# Reshaping a minibinder for a bacterial phosphoesterase domain

Our target is a bacterial calcineurin-like phosphoesterase domain-containing protein.

Target sequence: MIHRLIIYGDIHGCYDELISLRKKINPQDNDIEVCVGDIITKGKDSIKTLDFIIENNIKSVLGNHEDKIIRYLNHKKSNKKNPIVLDEDEQNIVDNLSQTHKEFLENLSLFMRFGDIMIVHGGVQNHMNLDDLAKKDYQKILRMRYLDQDGNYLTLGQENENSLFWADVYDGNQGFVVYGHQWFKEAKIDKFAIGVDTGCVYGNKLSAVIFKDNNFYIESCICK

Starting binder sequence: MISDDEDDILAIFEVRKDGKEYTIIVMLEDGERIATVSSEEDVYDFSFEDLKEFLSKVREILR

Predicted complex (target, then binder):
């Protein structure tokens, strides 16, 4: 029996902040801990963060930054030029990944379900069925932000003042969604979704949503 | 909003050829244009600099 479901927003290598937040939450053996993806990149301690996540049996869905690293690693196995271009931070991460890290990353799922709660990195559109997801929609799950007024995915550069944030119009057909990717100053609480990325790597705060006894609350710690 | 304005989907295409369905996703990642062409059986990734190169590589994959 699960006591609490604890879901962390985008960590991005902010190891010290993760430790501080987790101490405040004080997870127990019958709690489940899950990350919304983007465990790595941008922050200073991606490898330490991965070590901690793995050592403590914390689960995660796939983020777009992990997806990029996985695609890079897959292409590295061939003798062909790698089409995936890494920046300096990403190159340093790859150079320091252990086999255990690679296995953890390669086994990340696009989504996870816990009862009526669905965890994804970016978001969903109302027409989607994640149990039978079209290939064209895979990258949308990782990168979701804005939709047009008809509910269609807006590609880069097509956003305008009439654009809709997906969680504002999500109808709940796939359950209650907890997500990251797009950060907010405070956790974004909607009828059928909670955005838990509060921009730790940008100096705001690291947040988690905790579900217990059919209720939830937010815990946070200040980030530097 | 401040963050990953250079990391997103630029275009999505669906192509049918000889009864086989392909999905082509074009992304911008850290200023690089990456295309993924996928079917039930295979996945091909490539970088490209312009539309002409993109179309040439897609034609080769779908040949």
């Amino acid at each position: 029996m699960i006591h609490r479901l604890i879901i962390y927003g985008d960590i991005h290598g902010c190891y010290d902040e993760l430790i501080s937040l987790r101490k405040k939450i004080n997870p127990q053996d019958n709690d489940i801990e899950v990350c919304v993806g983007d465990i790595i990149t941008k922050g200073k301690d991606s490898i330490k963060t991965l070590d901690f996540i793995i050592e403590n049996n914390i689960k995660s869905v796939l983020g777009n930054h992990e997806d990029k690293i996985i695609r890079y690693l897959n292409h590295k196995k061939s003798n062909k030029k790698n089409p995936i271009v890494l920046d300096e931070d990403e190159q340093n991460i790859v150079d320091n990944l252990s086999q255990t890290h690679k296995e953890f990353l390669e086994n990340l799922s696009l989504f996870m379900r816990f009862g009526d709660i669905m965890i994804v990195h970016g978001g969903v559109q109302n027409h989607m069925n994640l149990d039978d997801l079209a290939k064209k929609d895979y990258q949308k799950i990782l990168r979701m932000r804005y939709l047009d007024q008809d509910g269609n995915y807006l590609t880069l550069g097509q956003e305008n003042e009439n654009s809709l944030f997906w969680a504002d119009v999500y109808d709940g057909n796939q359950g209650f969604v907890v997500y990251g990717h797009q950060w907010f100053k405070e956790a974004k609480i909607d009828k059928f979704a909670i955005g838990v990325d509060t921009g730790c790597v940008y100096g705001n705060k690291l947040s988690a949503v905790i579900f217990k006894d059919n209720n939830f609350y937010i815990e946070s710690c200040i980030c530097k | 909003m401040i963050s990953d304005d250079e990391d997103d989907i630029l275009a999505i295409f669906e192509v049918r050829k000889d009864g086989k369905e392909y999905t082509i996703i074009v992304m911008l990642e850290d200023g690089e244009r990456i295309a993924t062409v996928s079917s039930e059986e295979d996945v091909y990734d490539f970088s490209f600099e312009d539309l002409k190169e993109f179309l040439s590589k897609v034609r080769e994959i779908l040949r």

The structures and outcomes we discuss are predictions from a model, not measurements, and real binding may differ.

## The central strands and the N-terminus

We begin with two binder mutations, Asp5Asn and Met27Gln. Asp5 sits in a loop with no lasting hold on the target, while Met27, on the second strand, lies against the target's Gln139 and Arg143.

Computed binding goes down sharply, and we keep the starting design as our parent sequence. The model cannot place this variant with any certainty. A polar amide may be a poor substitute for methionine's greasy chain, but the two mutations cannot be judged separately.

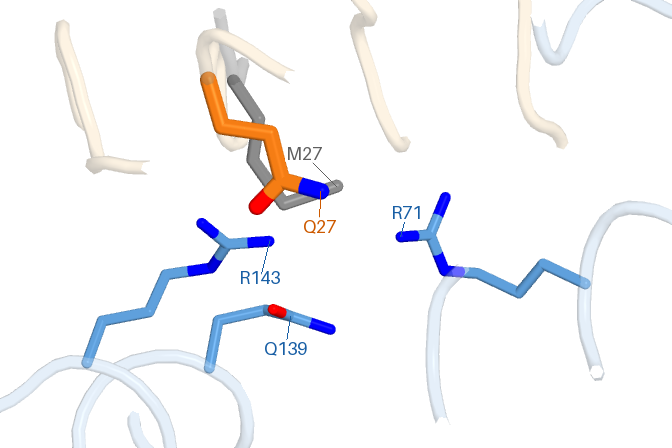
Met27Gln, with the old side chain in gray, the new one in orange, and the target's Arg71, Gln139 and Arg143 in blue. Only one of the repeated predictions is pictured each time, with dashes for its possible hydrogen bonds; the description keeps to bonds found in a majority of the models.

Now take Glu29Arg with Ser39Thr. On the binder's second strand, Glu29 rests against the target's Lys68 and forms salt bridges with its Arg71 and Arg143. Binder loop residue Ser39 makes a backbone hydrogen bond to target Lys135.

The pair is predicted to be very damaging, so we drop it. No reliable binding arrangement emerges. Putting a positive charge among positive residues is the likely cause, although the threonine may contribute.

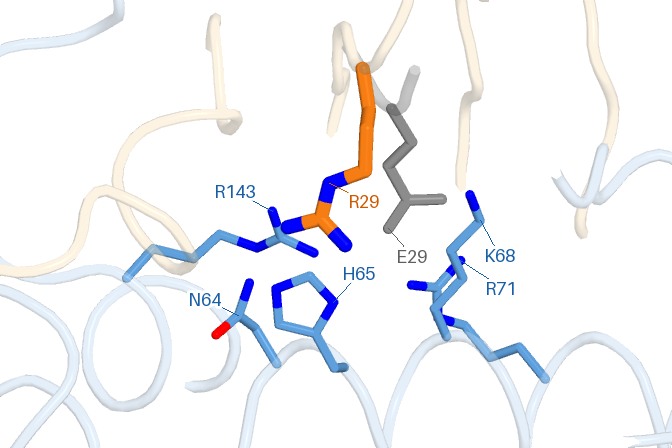
Glu29Arg, overlaid on the earlier design's pose, with the target's Asn64, His65, Lys68, Arg71 and Arg143.

Glu32Asn and Ser47Ala change the binder's third and fourth strands, where Glu32 leans on target Val85 and Ser47 just grazes target Pro83.

This variant ranks better and becomes the parent sequence. Both new residues keep the old contacts, while the binder's Asp4 and Asp8 gain salt bridges to target Arg145. Removing a charge beside a nonpolar valine could be the benefit, but either mutation might be responsible.

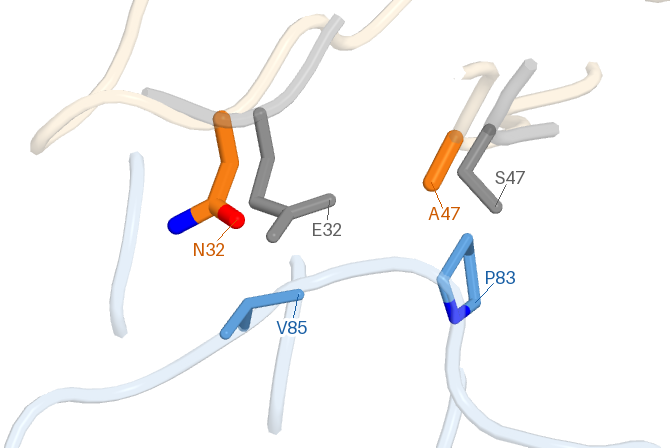
Glu32Asn and Ser47Ala beside the target's Pro83 and Val85.

At the binder's N-terminus, Met1Arg replaces a residue that has no consistent target partner in this parent sequence.

Computed binding is essentially unchanged, and methionine stays. The arginine finds no partner either, which may be why it matters so little, even though binder Asp8 loses its bridge to target Arg145.

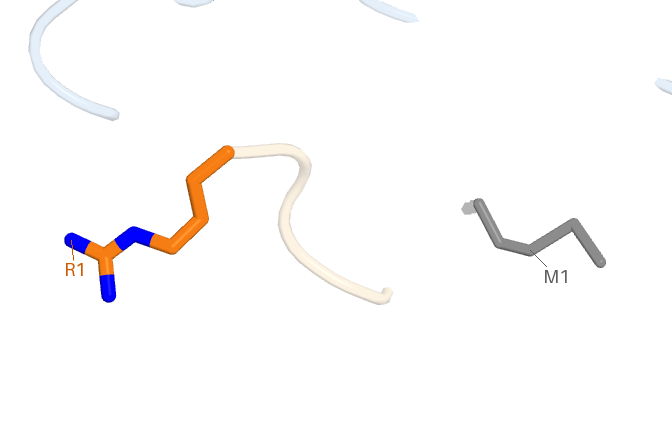
Met1Arg, with the old binder overlaid on the new pose and no target residue near enough to draw.

Asn32Asp swaps the binder's amide next to target Val85 for an acid of almost the same shape.

The mutation is expected to hurt, so we keep asparagine. Aspartate still meets the valine, but the binder's Asp4 and Glu14 lose their salt bridges to the target's Arg145 and Lys136, respectively. Together with the earlier gain when glutamate was replaced, this suggests that the position prefers a neutral side chain.

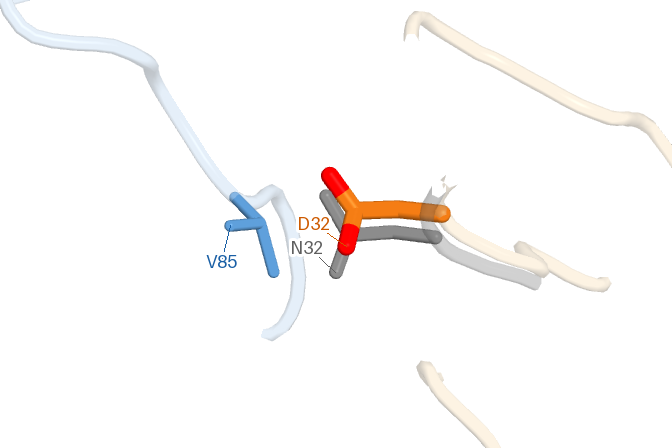
Asn32Asp next to the target's Val85.

## The second strand and the N-terminal loop

Ile25Val takes one carbon from a second-strand binder residue that touches the target's Lys136 and Gln139.

Computed binding goes up, and valine joins the parent sequence. It keeps only the Gln139 contact, while binder Thr23 now reaches target Lys135. Some contacts disappear elsewhere, including the salt bridges of binder Asp8 and Glu14. Perhaps the slightly smaller, still nonpolar side chain lets the sheet settle more comfortably, though the contacts alone do not explain the gain.

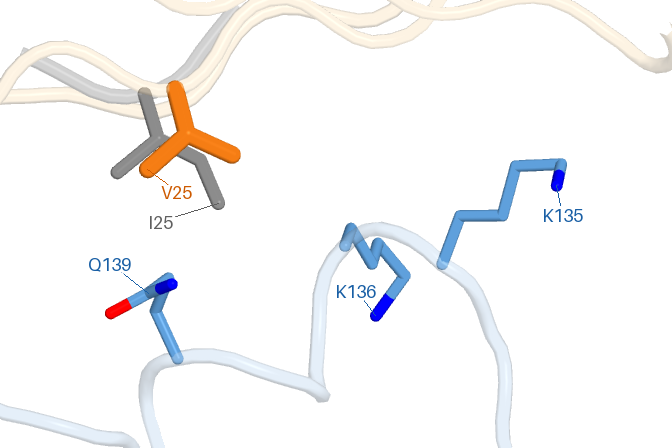
Ile25Val with the target's Lys135, Lys136 and Gln139.

In the binder's N-terminal loop, Asp4Pro changes a residue that now only brushes target Tyr202.

Proline is predicted to be tolerated, with no advantage, and we do not adopt it. It makes no persistent contact, so this position probably contributes little to the interface.

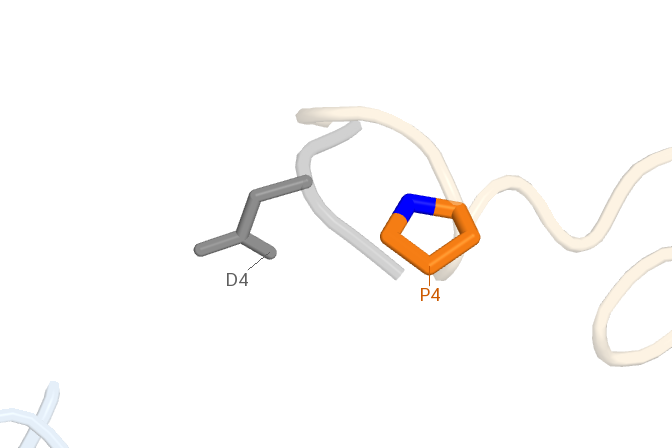
Asp4Pro, with the old binder overlaid on the new pose and no target residue within drawing range.

Further along the binder come Asp7Tyr and Asp8Asn. Loop residue Asp7 skims target Arg143. Asp8, on the first strand, hydrogen-bonds to the target's Tyr153, lies against its Leu156 and sits near its similarly charged Glu159.

Together they rank worse, and neither is kept. The tyrosine reaches the target's Asn64, His65 and Lys68 and hydrogen-bonds to its Glu90. The asparagine, however, loses the Tyr153 bond, and binder Leu28 leaves target Leu156. Those losses may outweigh the additions, so new contacts need not mean a better design.

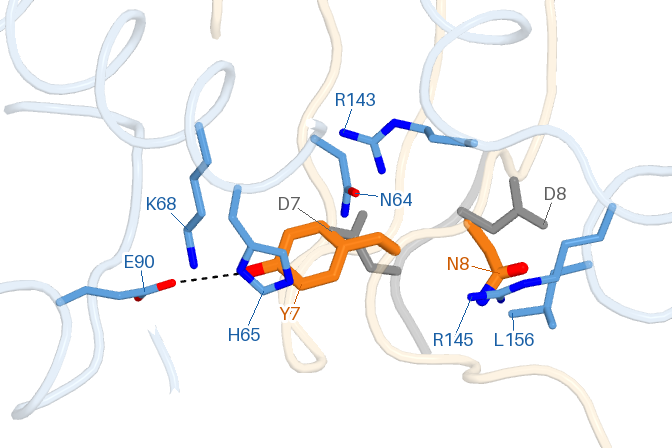
Asp7Tyr and Asp8Asn among the target's Asn64, His65, Lys68, Glu90, Arg143, Arg145 and Leu156.

With Val25Leu, we return to the binder residue resting on target Gln139.

Here computed binding goes down, and valine remains. Leucine still touches the glutamine, but binder Thr23 loses target Lys135. That contact was also missing with isoleucine, suggesting that larger side chains hold this part of the strand away from the target.

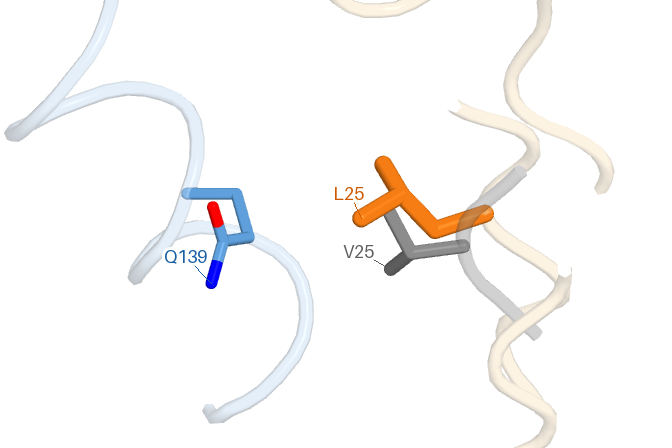
Val25Leu against the target's Gln139.

## The edges of the interface

Consider Met1Arg together with Leu28Asn. In the current parent sequence, Met1 lies against target Tyr146, and second-strand Leu28 against target Leu156.

The variant ranks level with the parent sequence, which we retain. Arginine lets go of the tyrosine, while asparagine maintains the Leu156 contact. Apparently, neither original side chain is essential.

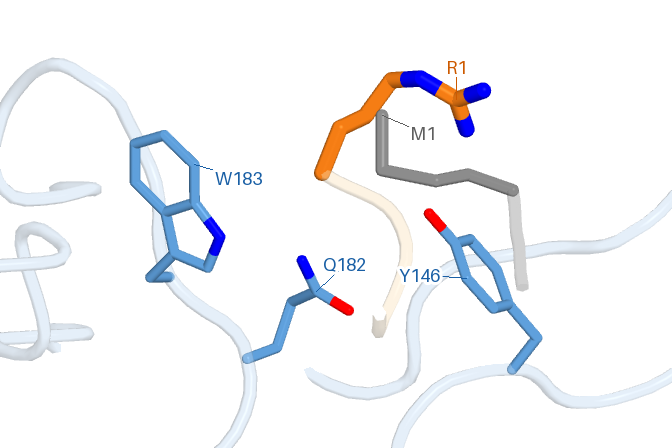
Met1Arg, with the old binder overlaid on the new pose, near the target's Tyr146, Gln182 and Trp183.

Ser38His enlarges a residue on the binder's third strand that makes only glancing contact with target Lys135.

The expected effect is neutral, so serine stays. Histidine settles against that lysine, but binder Thr23 loses its own contact with it. We may simply be trading one interaction for another.

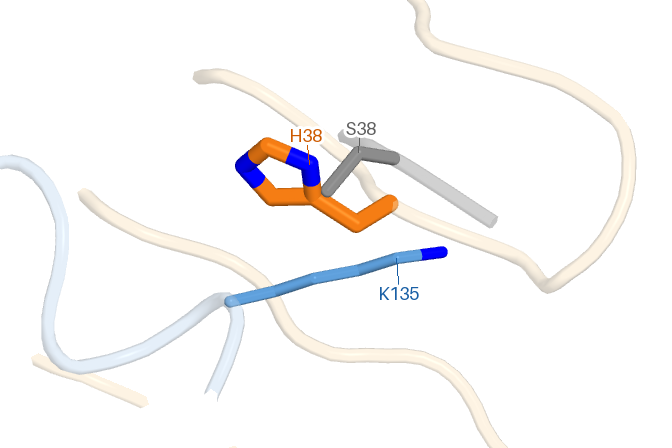
Ser38His beside the target's Lys135.

Another variant combines Asp8Glu and Val25Thr. Recall that binder Asp8 hydrogen-bonds to the target's Tyr153 and touches its Leu156, while binder Val25 meets target Gln139.

This combination is expected to hurt, and we set it aside. Glutamate gains a salt bridge to target Arg145 but gives up the Tyr153 bond, and binder Leu28 again leaves Leu156. Threonine keeps the glutamine contact, with a hydroxyl in place of a methyl. The lost contacts, the added polarity or both could be at fault.

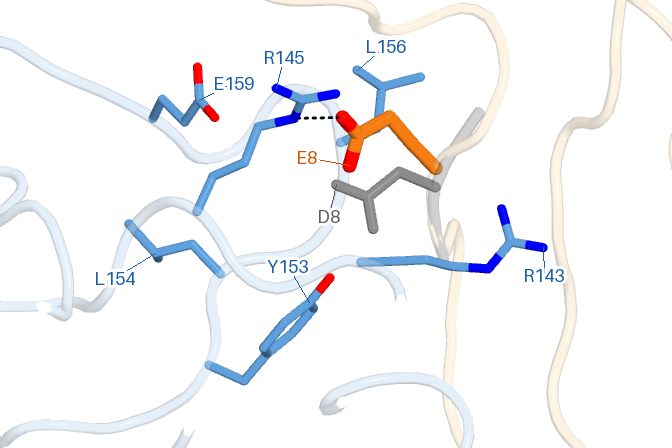
Asp8Glu with the target's Arg143, Arg145, Tyr153, Leu154, Leu156 and Glu159.

## Across the sheet and out to the N-terminus

Met27Tyr puts an aromatic ring where the binder's methionine lies against the target's Gln139 and Arg143.

It ranks far worse and is not carried forward. Tyrosine keeps both contacts and adds a hydrogen bond to target Arg71, but the binder's Glu14 and Thr23 come away from the target's Lys136 and Lys135, respectively. A plausible reading is that the rigid, bulky ring disturbs how the sheet sits.

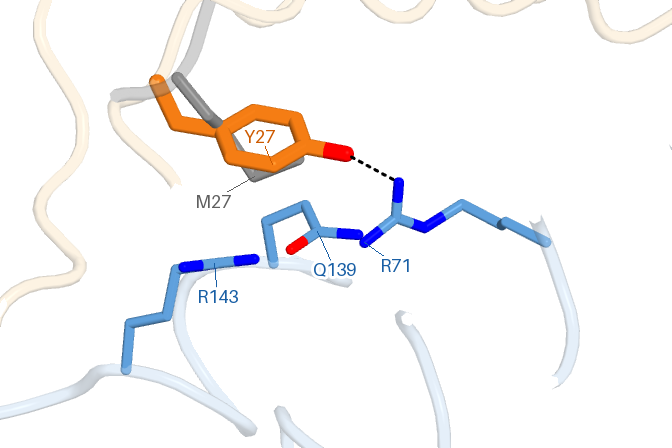
Met27Tyr among the target's Arg71, Gln139 and Arg143.

Next we pair Val25Ser with Asp45Asn. Binder Val25 contacts target Gln139, and Asp45, on the binder's fourth strand, touches and hydrogen-bonds to target His75.

Computed binding falls steeply, leaving the parent sequence as it is. Asparagine preserves the histidine interactions, whereas serine loses hold of the target and binder Thr23 slips off target Lys135. That points toward serine being too small or too polar, though this variant does not isolate it.

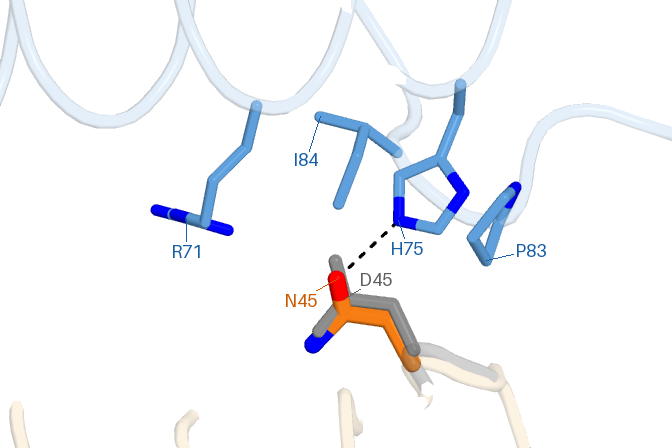
Asp45Asn with the target's Arg71, His75, Pro83 and Ile84.

Met1Arg and Ser3Glu bring us back to the binder's N-terminal loop, where Met1 rests on target Tyr146 and Ser3 hardly reaches target Arg145.

The pair is predicted to be tolerated but brings no gain, so neither is adopted. Arginine again has no lasting partner, and glutamate only skims the target's Lys42 and Tyr202. This end of the binder seems to carry little of the interface.

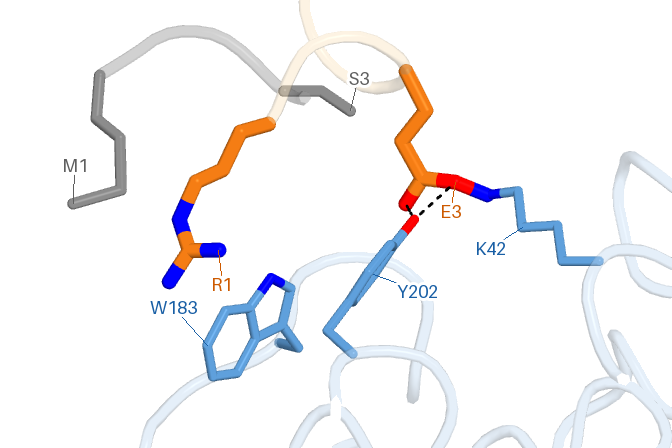
Met1Arg and Ser3Glu, with the old binder overlaid on the new pose, near the target's Lys42, Trp183 and Tyr202.

## Around the target's Arg71 and Arg143

Asp45Glu adds one carbon to the binder's fourth-strand acid, which touches and hydrogen-bonds to target His75.

The mutation is predicted to be advantageous, and it enters the parent sequence. Glutamate keeps the histidine interactions and also lies against target Arg71, forming a salt bridge. The extra reach seems to let one acid serve both partners. Binder Asp30 also no longer sits close to target Asp87, which may ease repulsion.

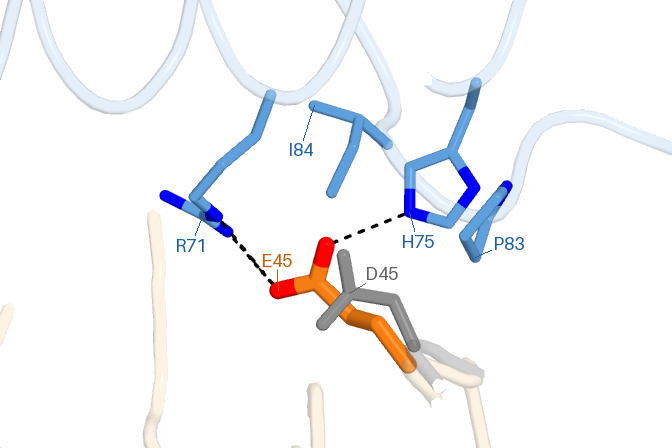
Asp45Glu with the target's Arg71, His75, Pro83 and Ile84.

Met27Ser shortens the binder side chain that spans the target's Gln139 and Arg143.

This variant ranks worse, and methionine stays. Serine holds neither partner, and binder Asp7 loses a salt bridge it had been making with target Arg143. Taken with the glutamine and tyrosine variants, this suggests a need for a long, flexible, nonpolar chain.

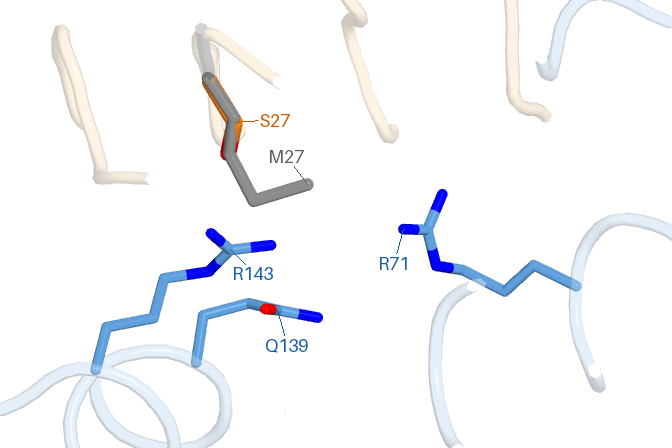
Met27Ser with the target's Arg71, Gln139 and Arg143.

Glu29Ala puts a methyl group in place of the binder acid that touches the target's Lys68 and bridges its Arg71 and Arg143.

Computed binding goes down, so we keep glutamate. Alanine maintains none of those contacts, although binder Ser39 regains its backbone hydrogen bond to target Lys135. The lost charge pairing is the likely cost, which also fits the arginine variant at this position.

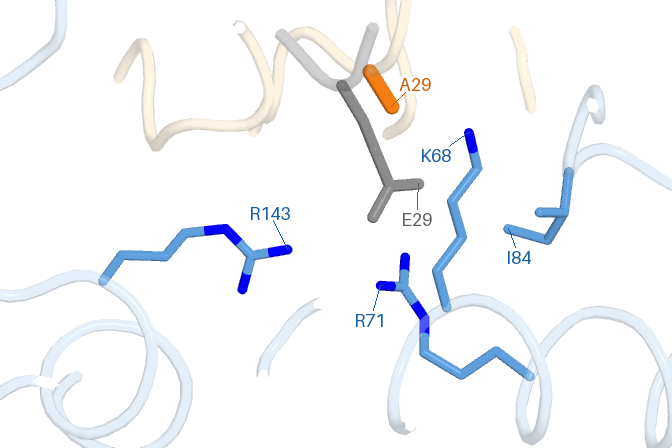
Glu29Ala with the target's Lys68, Arg71, Ile84 and Arg143.

## The whole interface

Our best design carries Ile25Val, Glu32Asn, Asp45Glu and Ser47Ala. It ranks far better than the starting binder, and its interface is predicted with confidence.

Final binder sequence: MISDDEDDILAIFEVRKDGKEYTIVVMLEDGNRIATVSSEEDVYEFAFEDLKEFLSKVREILR

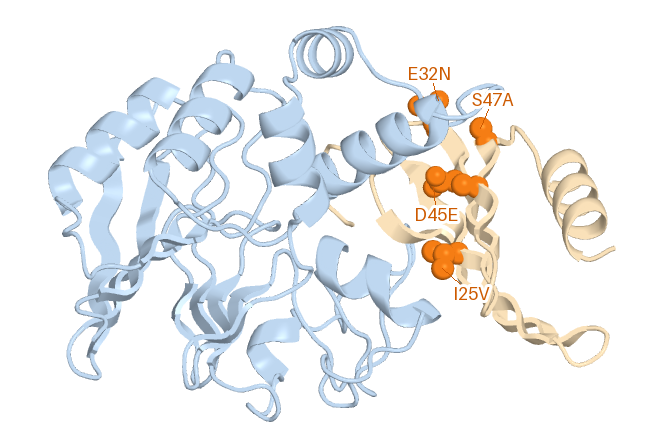
The final complex, with the target in pale blue, the binder in pale orange and the side chains that differ from the start as orange spheres.

So what does this target want? The predictions favor acids facing its basic patch: binder Glu29 for the target's Arg71 and Arg143, and binder Glu45, long enough to reach both His75 and Arg71. Beside these, they favor nonpolar side chains of a particular size, with binder Met27 across the target's Gln139 and Arg143 and binder Val25 against Gln139. On the first strand, they support keeping binder Asp8 bonded to target Tyr153. Its neighbor Ile9, never mutated here, pairs backbone to backbone with target Leu156.

The predictions argue against removing or reversing the charge at binder position 29, against bulky or polar replacements at 25 and 27, and against an acid at 32, where neutral asparagine seems to suit target Val85. The binder's first few residues appear to offer room for change, but little to gain.